The target was a helix-turn-helix domain-containing protein, possibly represented here by just one domain, and the binder was a nanobody (VHH).

Target sequence: MPAQQKETEHPGLAQVQFLTVAEVATLMRVSKMTVYRLVHSGEMPAVRVGKSFRVPEKAVHAYLENAYYDAG

Starting nanobody: QVQLVESGGGLVQAGGSLRLSCAASGRTSSITGMAWFRQAPGKEREFVAAVFKQGVTLYADSVKGRFTISRDNAKNTVFLQMNSLKPEDTAVYYCAAGVNGRDVTYEDYYDYWGQGTQVTVSS

In silico complex, binder last:
């Protein structure tokens, strides 16, 4: 039986700009599948809102600075 | 294969400060994020703050502006500076470390847990 994932309001995360997976993919110039992979591997932190993920904007910029800039 | 050891808990008056430490040892290269959770008597364990490999931090709304999470990259040690403490902050504080991602505010993300350190804030 598939587990029912309850949509839950998070405990309130202060002053964090979040991006959707689509917005992250656009910003990084990669597919949404790549973003999902980074989230699932733990390389990209995320918070679940309903059935979707939100990624802190700062995490995307940090990732780009440290791992992605060489690829252009 | 990762061990977490918390320290720095204790008894403090309201308005006071404490600094918690969490030292990670073992196979720490796989850790993608570290966090503090807390559990007050009779309540569910709740997220407090997290810091990730990229230096990104997240805070629960209830502690924003009073608590600061930080990380000593060289020592795989995470700190929680707790200022302006209130009796409502009384809890056992747990350090946690995760190696995969999903929702970083859920305890299921974290694979390794410390034993907890008691923080008691008296009125």
């Amino acid at each position: 039986m598939p587990a029912q994932q309850k949509e839950t309001e998070h405990p309130g995360l202060a002053q964090v700009q979040f991006l959707t997976v689509a917005e992250v993919a656009t910003l990084m110039r990669v597919s949404k599948m790549t973003v999902y992979r980074l989230v699932h591997s733990g390389e990209m932190p995320a918070v679940r809102v309903g059935k979707s993920f939100r990624v802190p904007e700062k995490a995307v910029h940090a990732y780009l600075e440290n791992a992605y800039y060489d690829a252009g | 294969q990762v061990q977490l050891v918390e320290s720095g808990g204790g008894l403090v008056q309201a308005g006071g400060s404490l600094r918690l430490s969490c030292a990670a040892s073992g196979r720490t290269s796989s850790i993608t994020g570290m966090a503090w959770f807390r559990q007050a008597p009779g309540k569910e364990r709740e997220f407090v703050a997290a810091v990730f490999k990229q230096g990104v931090t997240l805070y629960a709304d209830s502690v924003k502006g009073r608590f600061t999470i930080s990380r000593d990259n060289a020592k795989n040690t995470v700190f929680l500076q707790m200022n302006s403490l209130k009796p409502e902050d009384t809890a056992v504080y747990y350090c946690a470390a995760g190696v995969n991602g999903r929702d970083v505010t859920y305890e299921d993300y974290y694979d390794y847990w410390g034993q907890g350190t008691q923080v008691t804030v008296s009125s």

The target site combined helical residues (including Y36, V39, H40 and A59), strand residues (V47, R48 and F53) and loops (V16, F18, G42 to A46, and P56). Numbering runs sequentially along each chain, without an antibody scheme, and all mutations were in the binder. Every structure and binding change below was computed, not measured.

## Variant 1: F52Y + Y59F

F52Y + Y59F added one hydroxyl and removed another in CDR2. The starting nanobody, which served as the working design, had no reliable pose, so neither original residue had known partners. The pair was expected to reduce affinity, and the variant's pose was too uncertain to show why.

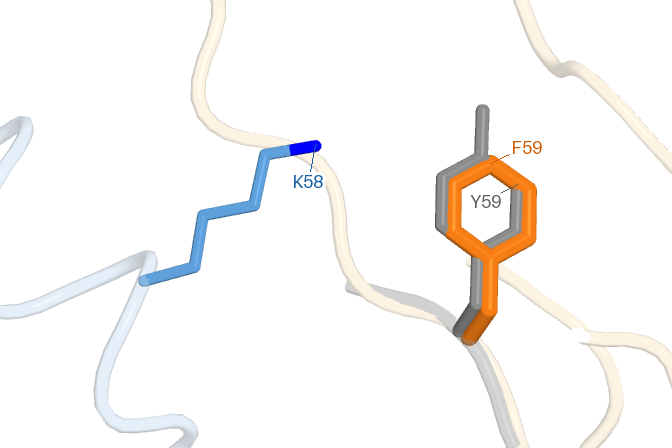
Y59F near target K58, with the old binder laid onto the new pose; close-ups show old side chains in gray, new ones in orange and target residues in blue. Each close-up shows one of several predicted models, with close polar atoms joined by dashes; the text follows the consensus of the predictions, so the two can differ.

## Variant 2: F52H

F52H gave the same CDR2 position a smaller, polar ring. Expected affinity was essentially unchanged. The pose remained unresolved, and the mutation was not kept.

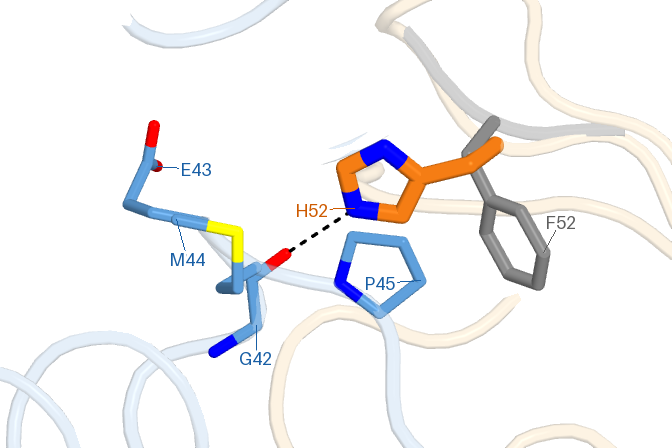
F52H with target G42, E43, M44 and P45.

## Variant 3: Y59F + D103Y

Y59F + D103Y removed the CDR2 hydroxyl and replaced a CDR3 acid with an aromatic, both at positions without established contacts. This was expected to reduce affinity; no dependable interface emerged to explain it.

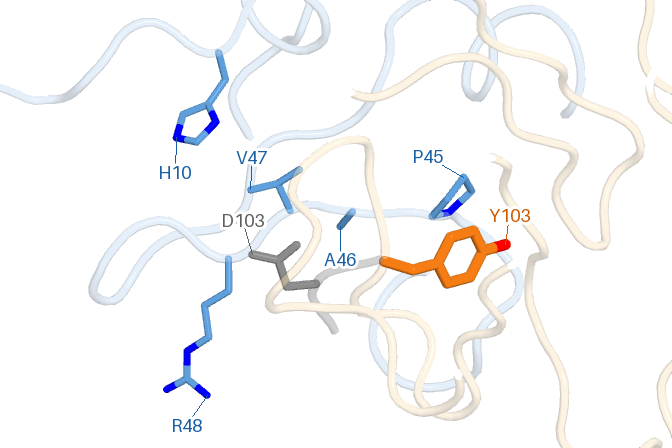
D103Y with target H10 and P45 to R48.

## Variant 4: T32K + D103E

T32K + D103E put a positive charge in CDR1 and lengthened the CDR3 acid, neither original residue having known partners. A reduction in affinity was expected, with the pose still undetermined.

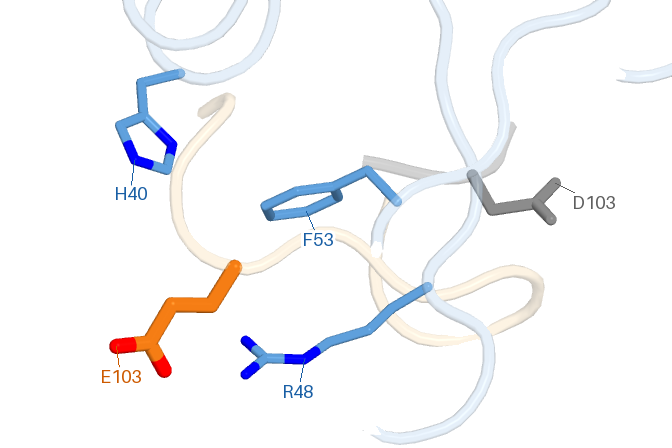
D103E with target H40, R48 and F53, the old binder laid onto the new pose.

## Variant 5: Y59F + Y106F

Y59F + Y106F stripped the hydroxyls from tyrosines in CDR2 and CDR3 whose contacts were unknown. The pair was expected to leave affinity about the same, and it brought no clearer pose.

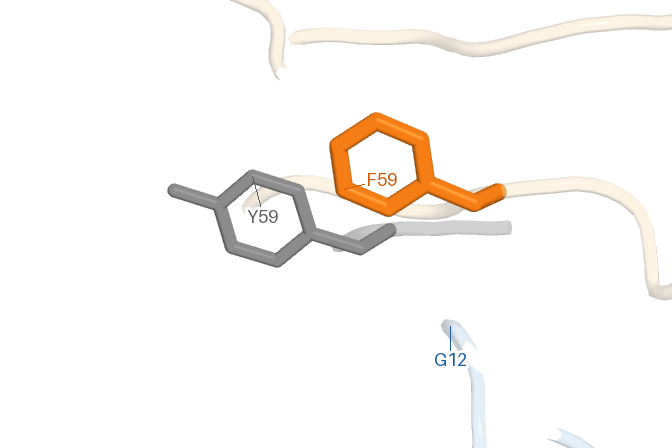
Y59F with target G12.

## Variant 6: N100M

N100M exchanged a short CDR3 amide, with no assigned partners, for a longer hydrophobic chain. It was expected to reduce affinity, for reasons the uncertain pose could not reveal.

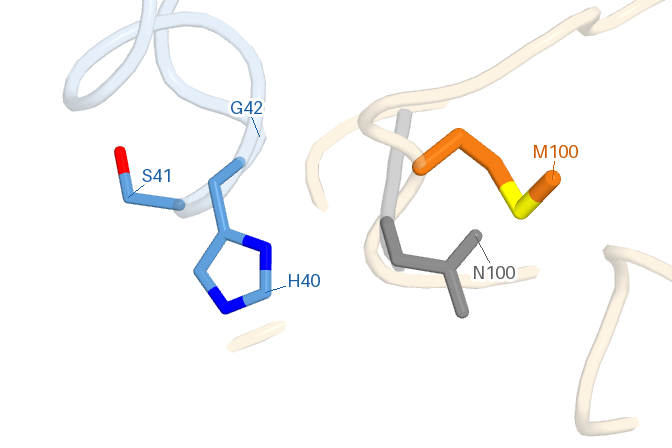
N100M with target H40, S41 and G42.

## Variant 7: Q54N + R102Y

Q54N + R102Y shortened a CDR2 amide and swapped a CDR3 positive charge for a ring. Neither original residue could be placed on the target. Expected affinity fell, again without interpretable contacts.

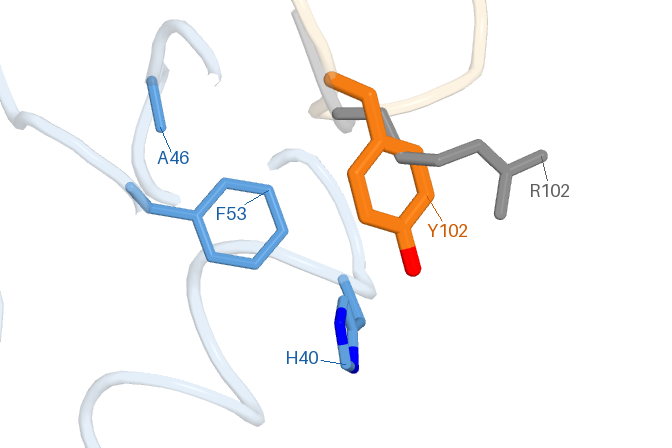
R102Y with target H40, A46 and F53.

## Variant 8: G101Y

G101Y added a large ring to a CDR3 glycine with no known contacts. This too was expected to reduce affinity. Lost loop flexibility was a possible cause, though no trustworthy pose supported it. The starting nanobody remained the working design.

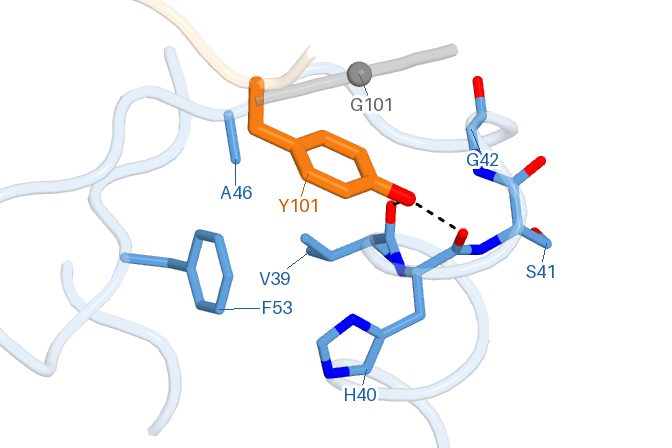
G101Y with target V39 to G42, A46 and F53.

## Variant 9: N100G + R102M

N100G + R102M removed one CDR3 side chain and made another hydrophobic, both at positions still lacking defined partners. The pair was expected to enhance affinity and became the working design.

A credible pose appeared. Binder M102 packed against target Y36, V39, H40 and F53, while binder G100 grazed target H40, S41 and G42. Flexible, uncharged methionine plausibly suited this largely aromatic patch, and glycine may have let the loop approach it, but their contributions were not separated.

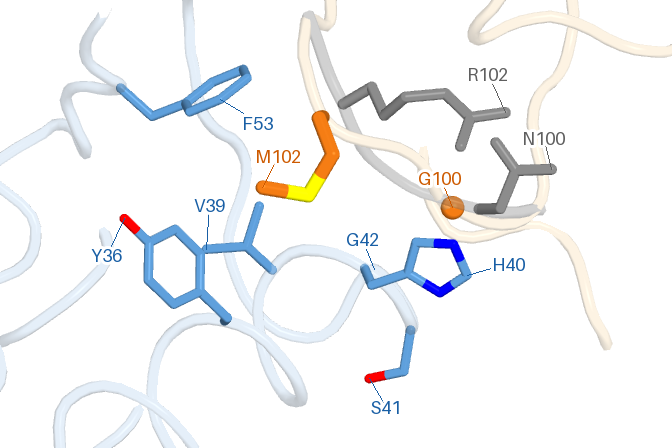
N100G + R102M with target Y36, V39 to G42 and F53.

## Variant 10: L58G + Y59Q

L58G + Y59Q altered CDR2, where binder L58 rested on target V16 and binder Y59 shared a backbone hydrogen bond with target A14. The variant was expected to reduce affinity sharply, and its pose became unreliable. Deleting leucine's hydrophobic contact was a plausible cause, although Y59Q may also have contributed.

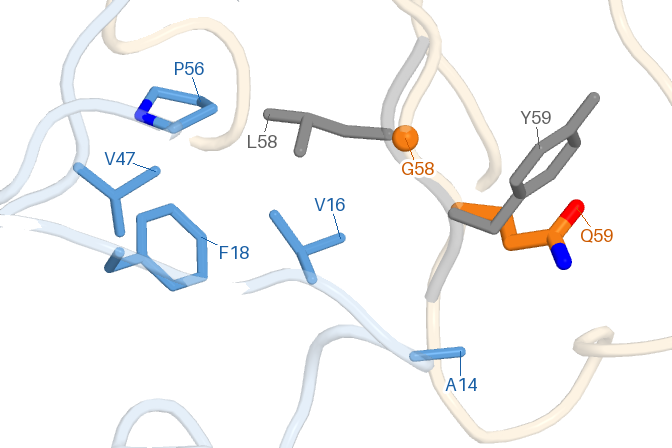
L58G + Y59Q with target A14, V16 and F18, the variant laid onto the earlier pose.

## Variant 11: G100E

G100E placed an acid where the binder's glycine brushed target H40, S41 and G42. A large reduction in affinity was expected, and the interface could no longer be placed. Together with N100M, this suggested that the position had little room for a long side chain, or needed glycine's backbone freedom.

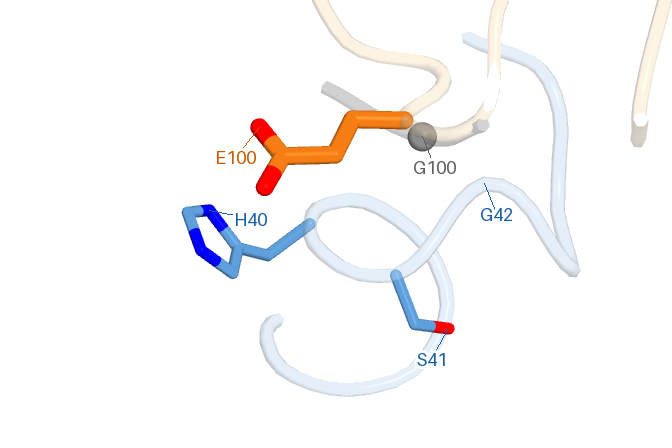
G100E with target H40, S41 and G42.

## Variant 12: G101Y + V104A

G101Y + V104A changed CDR3 residues that made backbone hydrogen bonds, binder G101 to target H40 and binder V104 to target A46. The valine also lay against target P45. The pair was expected to reduce affinity greatly and left no dependable pose. Tyrosine, already unfavorable alone, may have distorted the loop, while alanine offered less packing surface.

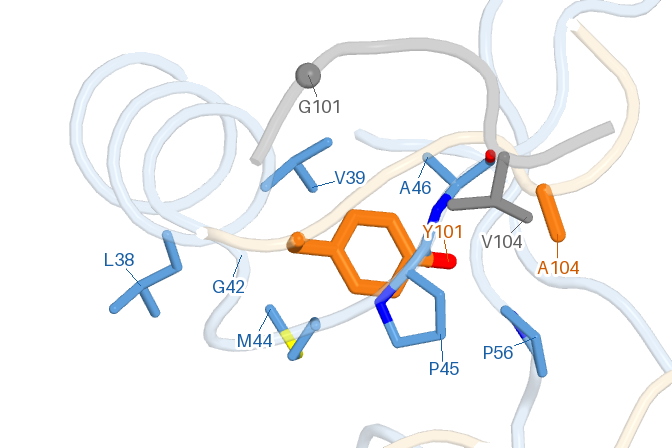
G101Y + V104A with target V39, G42, P45 and A46, the variant laid onto the earlier pose.

## Variant 13: F52L + V99P

F52L + V99P replaced the CDR2 ring lying on target P45 and a CDR3 valine that skimmed target S41. Expected affinity dropped steeply, and the pose was lost. Giving up ring-on-proline packing or stiffening CDR3 could each have been responsible.

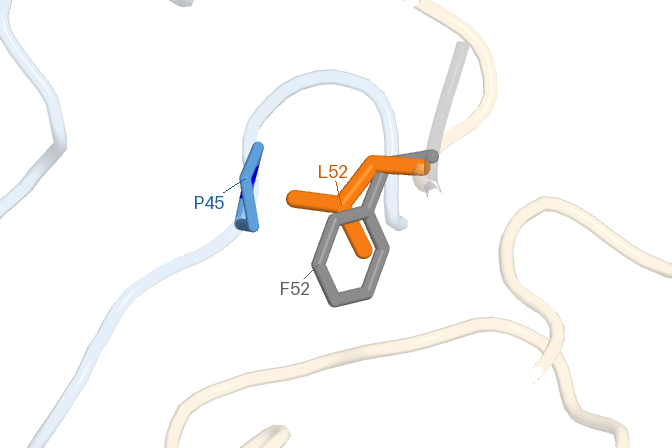
F52L with target P45, the variant laid onto the earlier pose.

## Variant 14: F52H + Q54L

F52H + Q54L changed CDR2, where binder F52 contacted target P45 and binder Q54 lay against target A62 and N66. This pair was expected to enhance affinity greatly and was carried forward.

The pose shifted. Binder H52 packed on target M44 and P45 and hydrogen-bonded to the target's G42 backbone, while binder L54 settled against target A59, A62 and Y63. Binder V56 and L58 picked up target P56 and F18, respectively. Binder D61 left target G12, and binder M102 lost target Y36 but gained a backbone bond to target V39.

Histidine apparently preserved ring packing while adding a polar anchor, and leucine likely matched the nonpolar helix face better than glutamine. F52H alone had been neutral in the starting nanobody, so any benefit from it probably depended on other mutations.

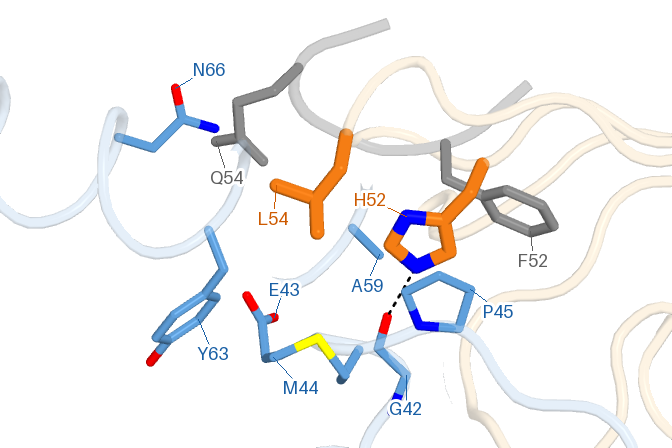
F52H + Q54L with target G42 to P45, A59, Y63 and N66.

## Variant 15: M102F + D103W

M102F + D103W installed neighboring aromatics in CDR3. Binder M102 had contacted target H40, F53 and the V39 backbone; binder D103 had packed on target V47 and R48 and hydrogen-bonded to the latter's backbone. The change was expected to reduce affinity substantially.

Both new rings made only glancing contact, binder F102 with target V39 and A46, and binder W103 with target A46 and V47. CDR2 lost packing on target M44, A59 and A62, despite new contacts at target L13 and A14. The rings were probably too bulky together to seat.

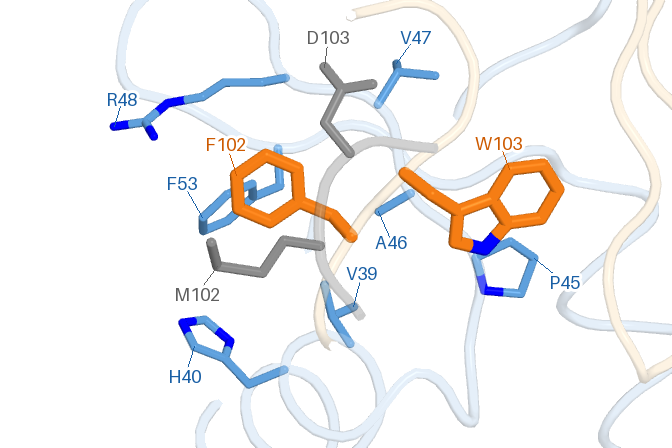
M102F + D103W with target V39, H40, A46 to R48 and F53.

## Variant 16: H52W + M102Q

H52W + M102Q enlarged the CDR2 ring that engaged target G42, M44 and P45, and put an amide in place of the methionine against target H40 and F53. A severe reduction in affinity was expected.

In a shifted pose, binder W52 retained only target P45, while binder K53 lost target E43 and binder L54 lost target A59 and Y63. Binder Q102 kept its packing and hydrogen-bonded to target H40, and binder G101 gained backbone bonds. These gains apparently could not offset the displacement of CDR2, though neither mutation was tested alone.

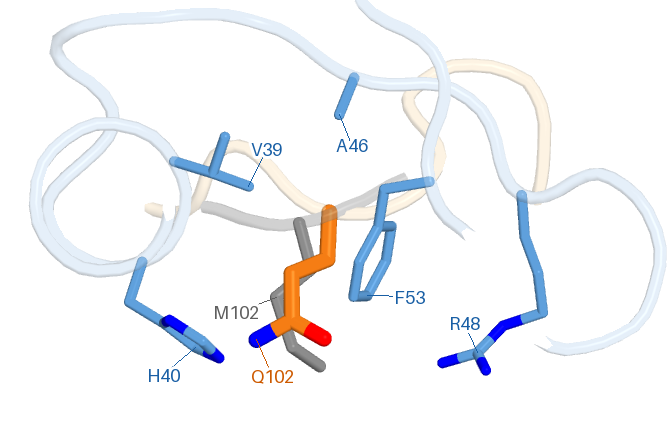
M102Q with target V39, H40, A46, R48 and F53.

## Variant 17: Y106S

Y106S trimmed a CDR3 tyrosine that made only marginal contact with target R48. It was expected to enhance affinity and joined the working design.

Serine had no persistent target partner, but binder M102 regained packing on target Y36 and V39 while giving up its backbone bond to the latter. Removing the ring may have let CDR3 settle, an indirect effect that the contacts did not establish.

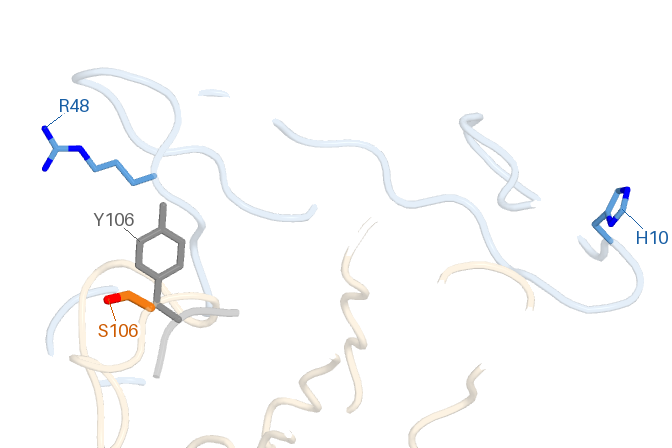
Y106S with target H10 and R48.

## Variant 18: V99H + D103M

V99H + D103M replaced the CDR3 valine grazing target S41 and the aspartate held against target V47 and R48. The pair was expected to reduce affinity heavily.

Binder H99 found no stable partner. Binder M103 still touched target R48 and made a backbone bond to target A46, but aspartate's hydrogen bond was gone, and packing on target Y36, M44 and A59 was lost elsewhere. The short acid may have positioned the loop, although V99H could share responsibility.

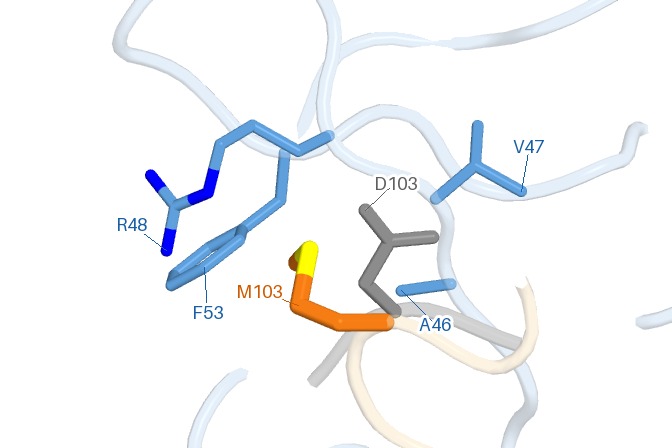
D103M with target A46, V47, R48 and F53.

## What the predictions favored

The best design was variant 17, carrying F52H + Q54L + N100G + R102M + Y106S. It had a confidently modelled interface and was expected to bind much more strongly than the starting nanobody.

Final sequence: QVQLVESGGGLVQAGGSLRLSCAASGRTSSITGMAWFRQAPGKEREFVAAVHKLGVTLYADSVKGRFTISRDNAKNTVFLQMNSLKPEDTAVYYCAAGVGGMDVTSEDYYDYWGQGTQVTVSS

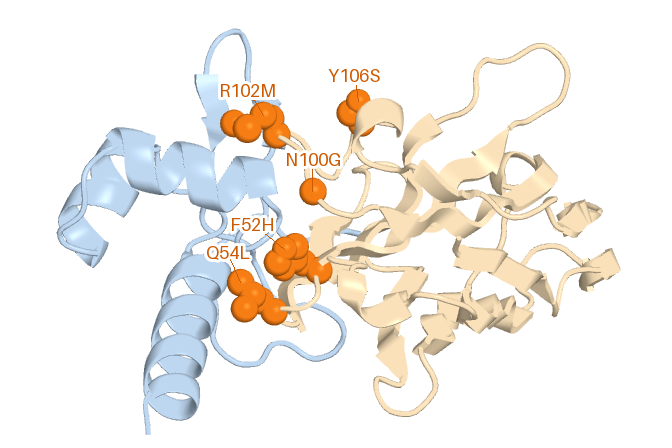
The final complex, with the target pale blue, the binder pale orange and side chains that differ from the start as orange spheres.

In CDR2, the predictions favored a compact, hydrogen-bonding ring at binder 52 against target G42, M44 and P45, and an aliphatic chain at 54 against target A59, A62 and Y63. Binder V56 and L58 extended the nonpolar contact to target P56, V16 and F18. Binder K53 formed a salt bridge with target E43 and CDR1's T32 touched target G42, though their contributions were not isolated.

In CDR3, they favored glycines at 100 and 101 beside target H40, and a flexible hydrophobe at 102 against target Y36, V39, H40 and F53. A short acid at 103 bonded to the target's R48 backbone, valine at 104 paired with target P45 and A46, and a small residue suited 106.

The predictions argued against long side chains at binder 100 and a bulky ring at 101. On the weaker evidence of paired mutations, they also disfavored tryptophan or leucine at 52, aromatics at 102 and 103, replacing V99 or D103, and trimming L58 or V104.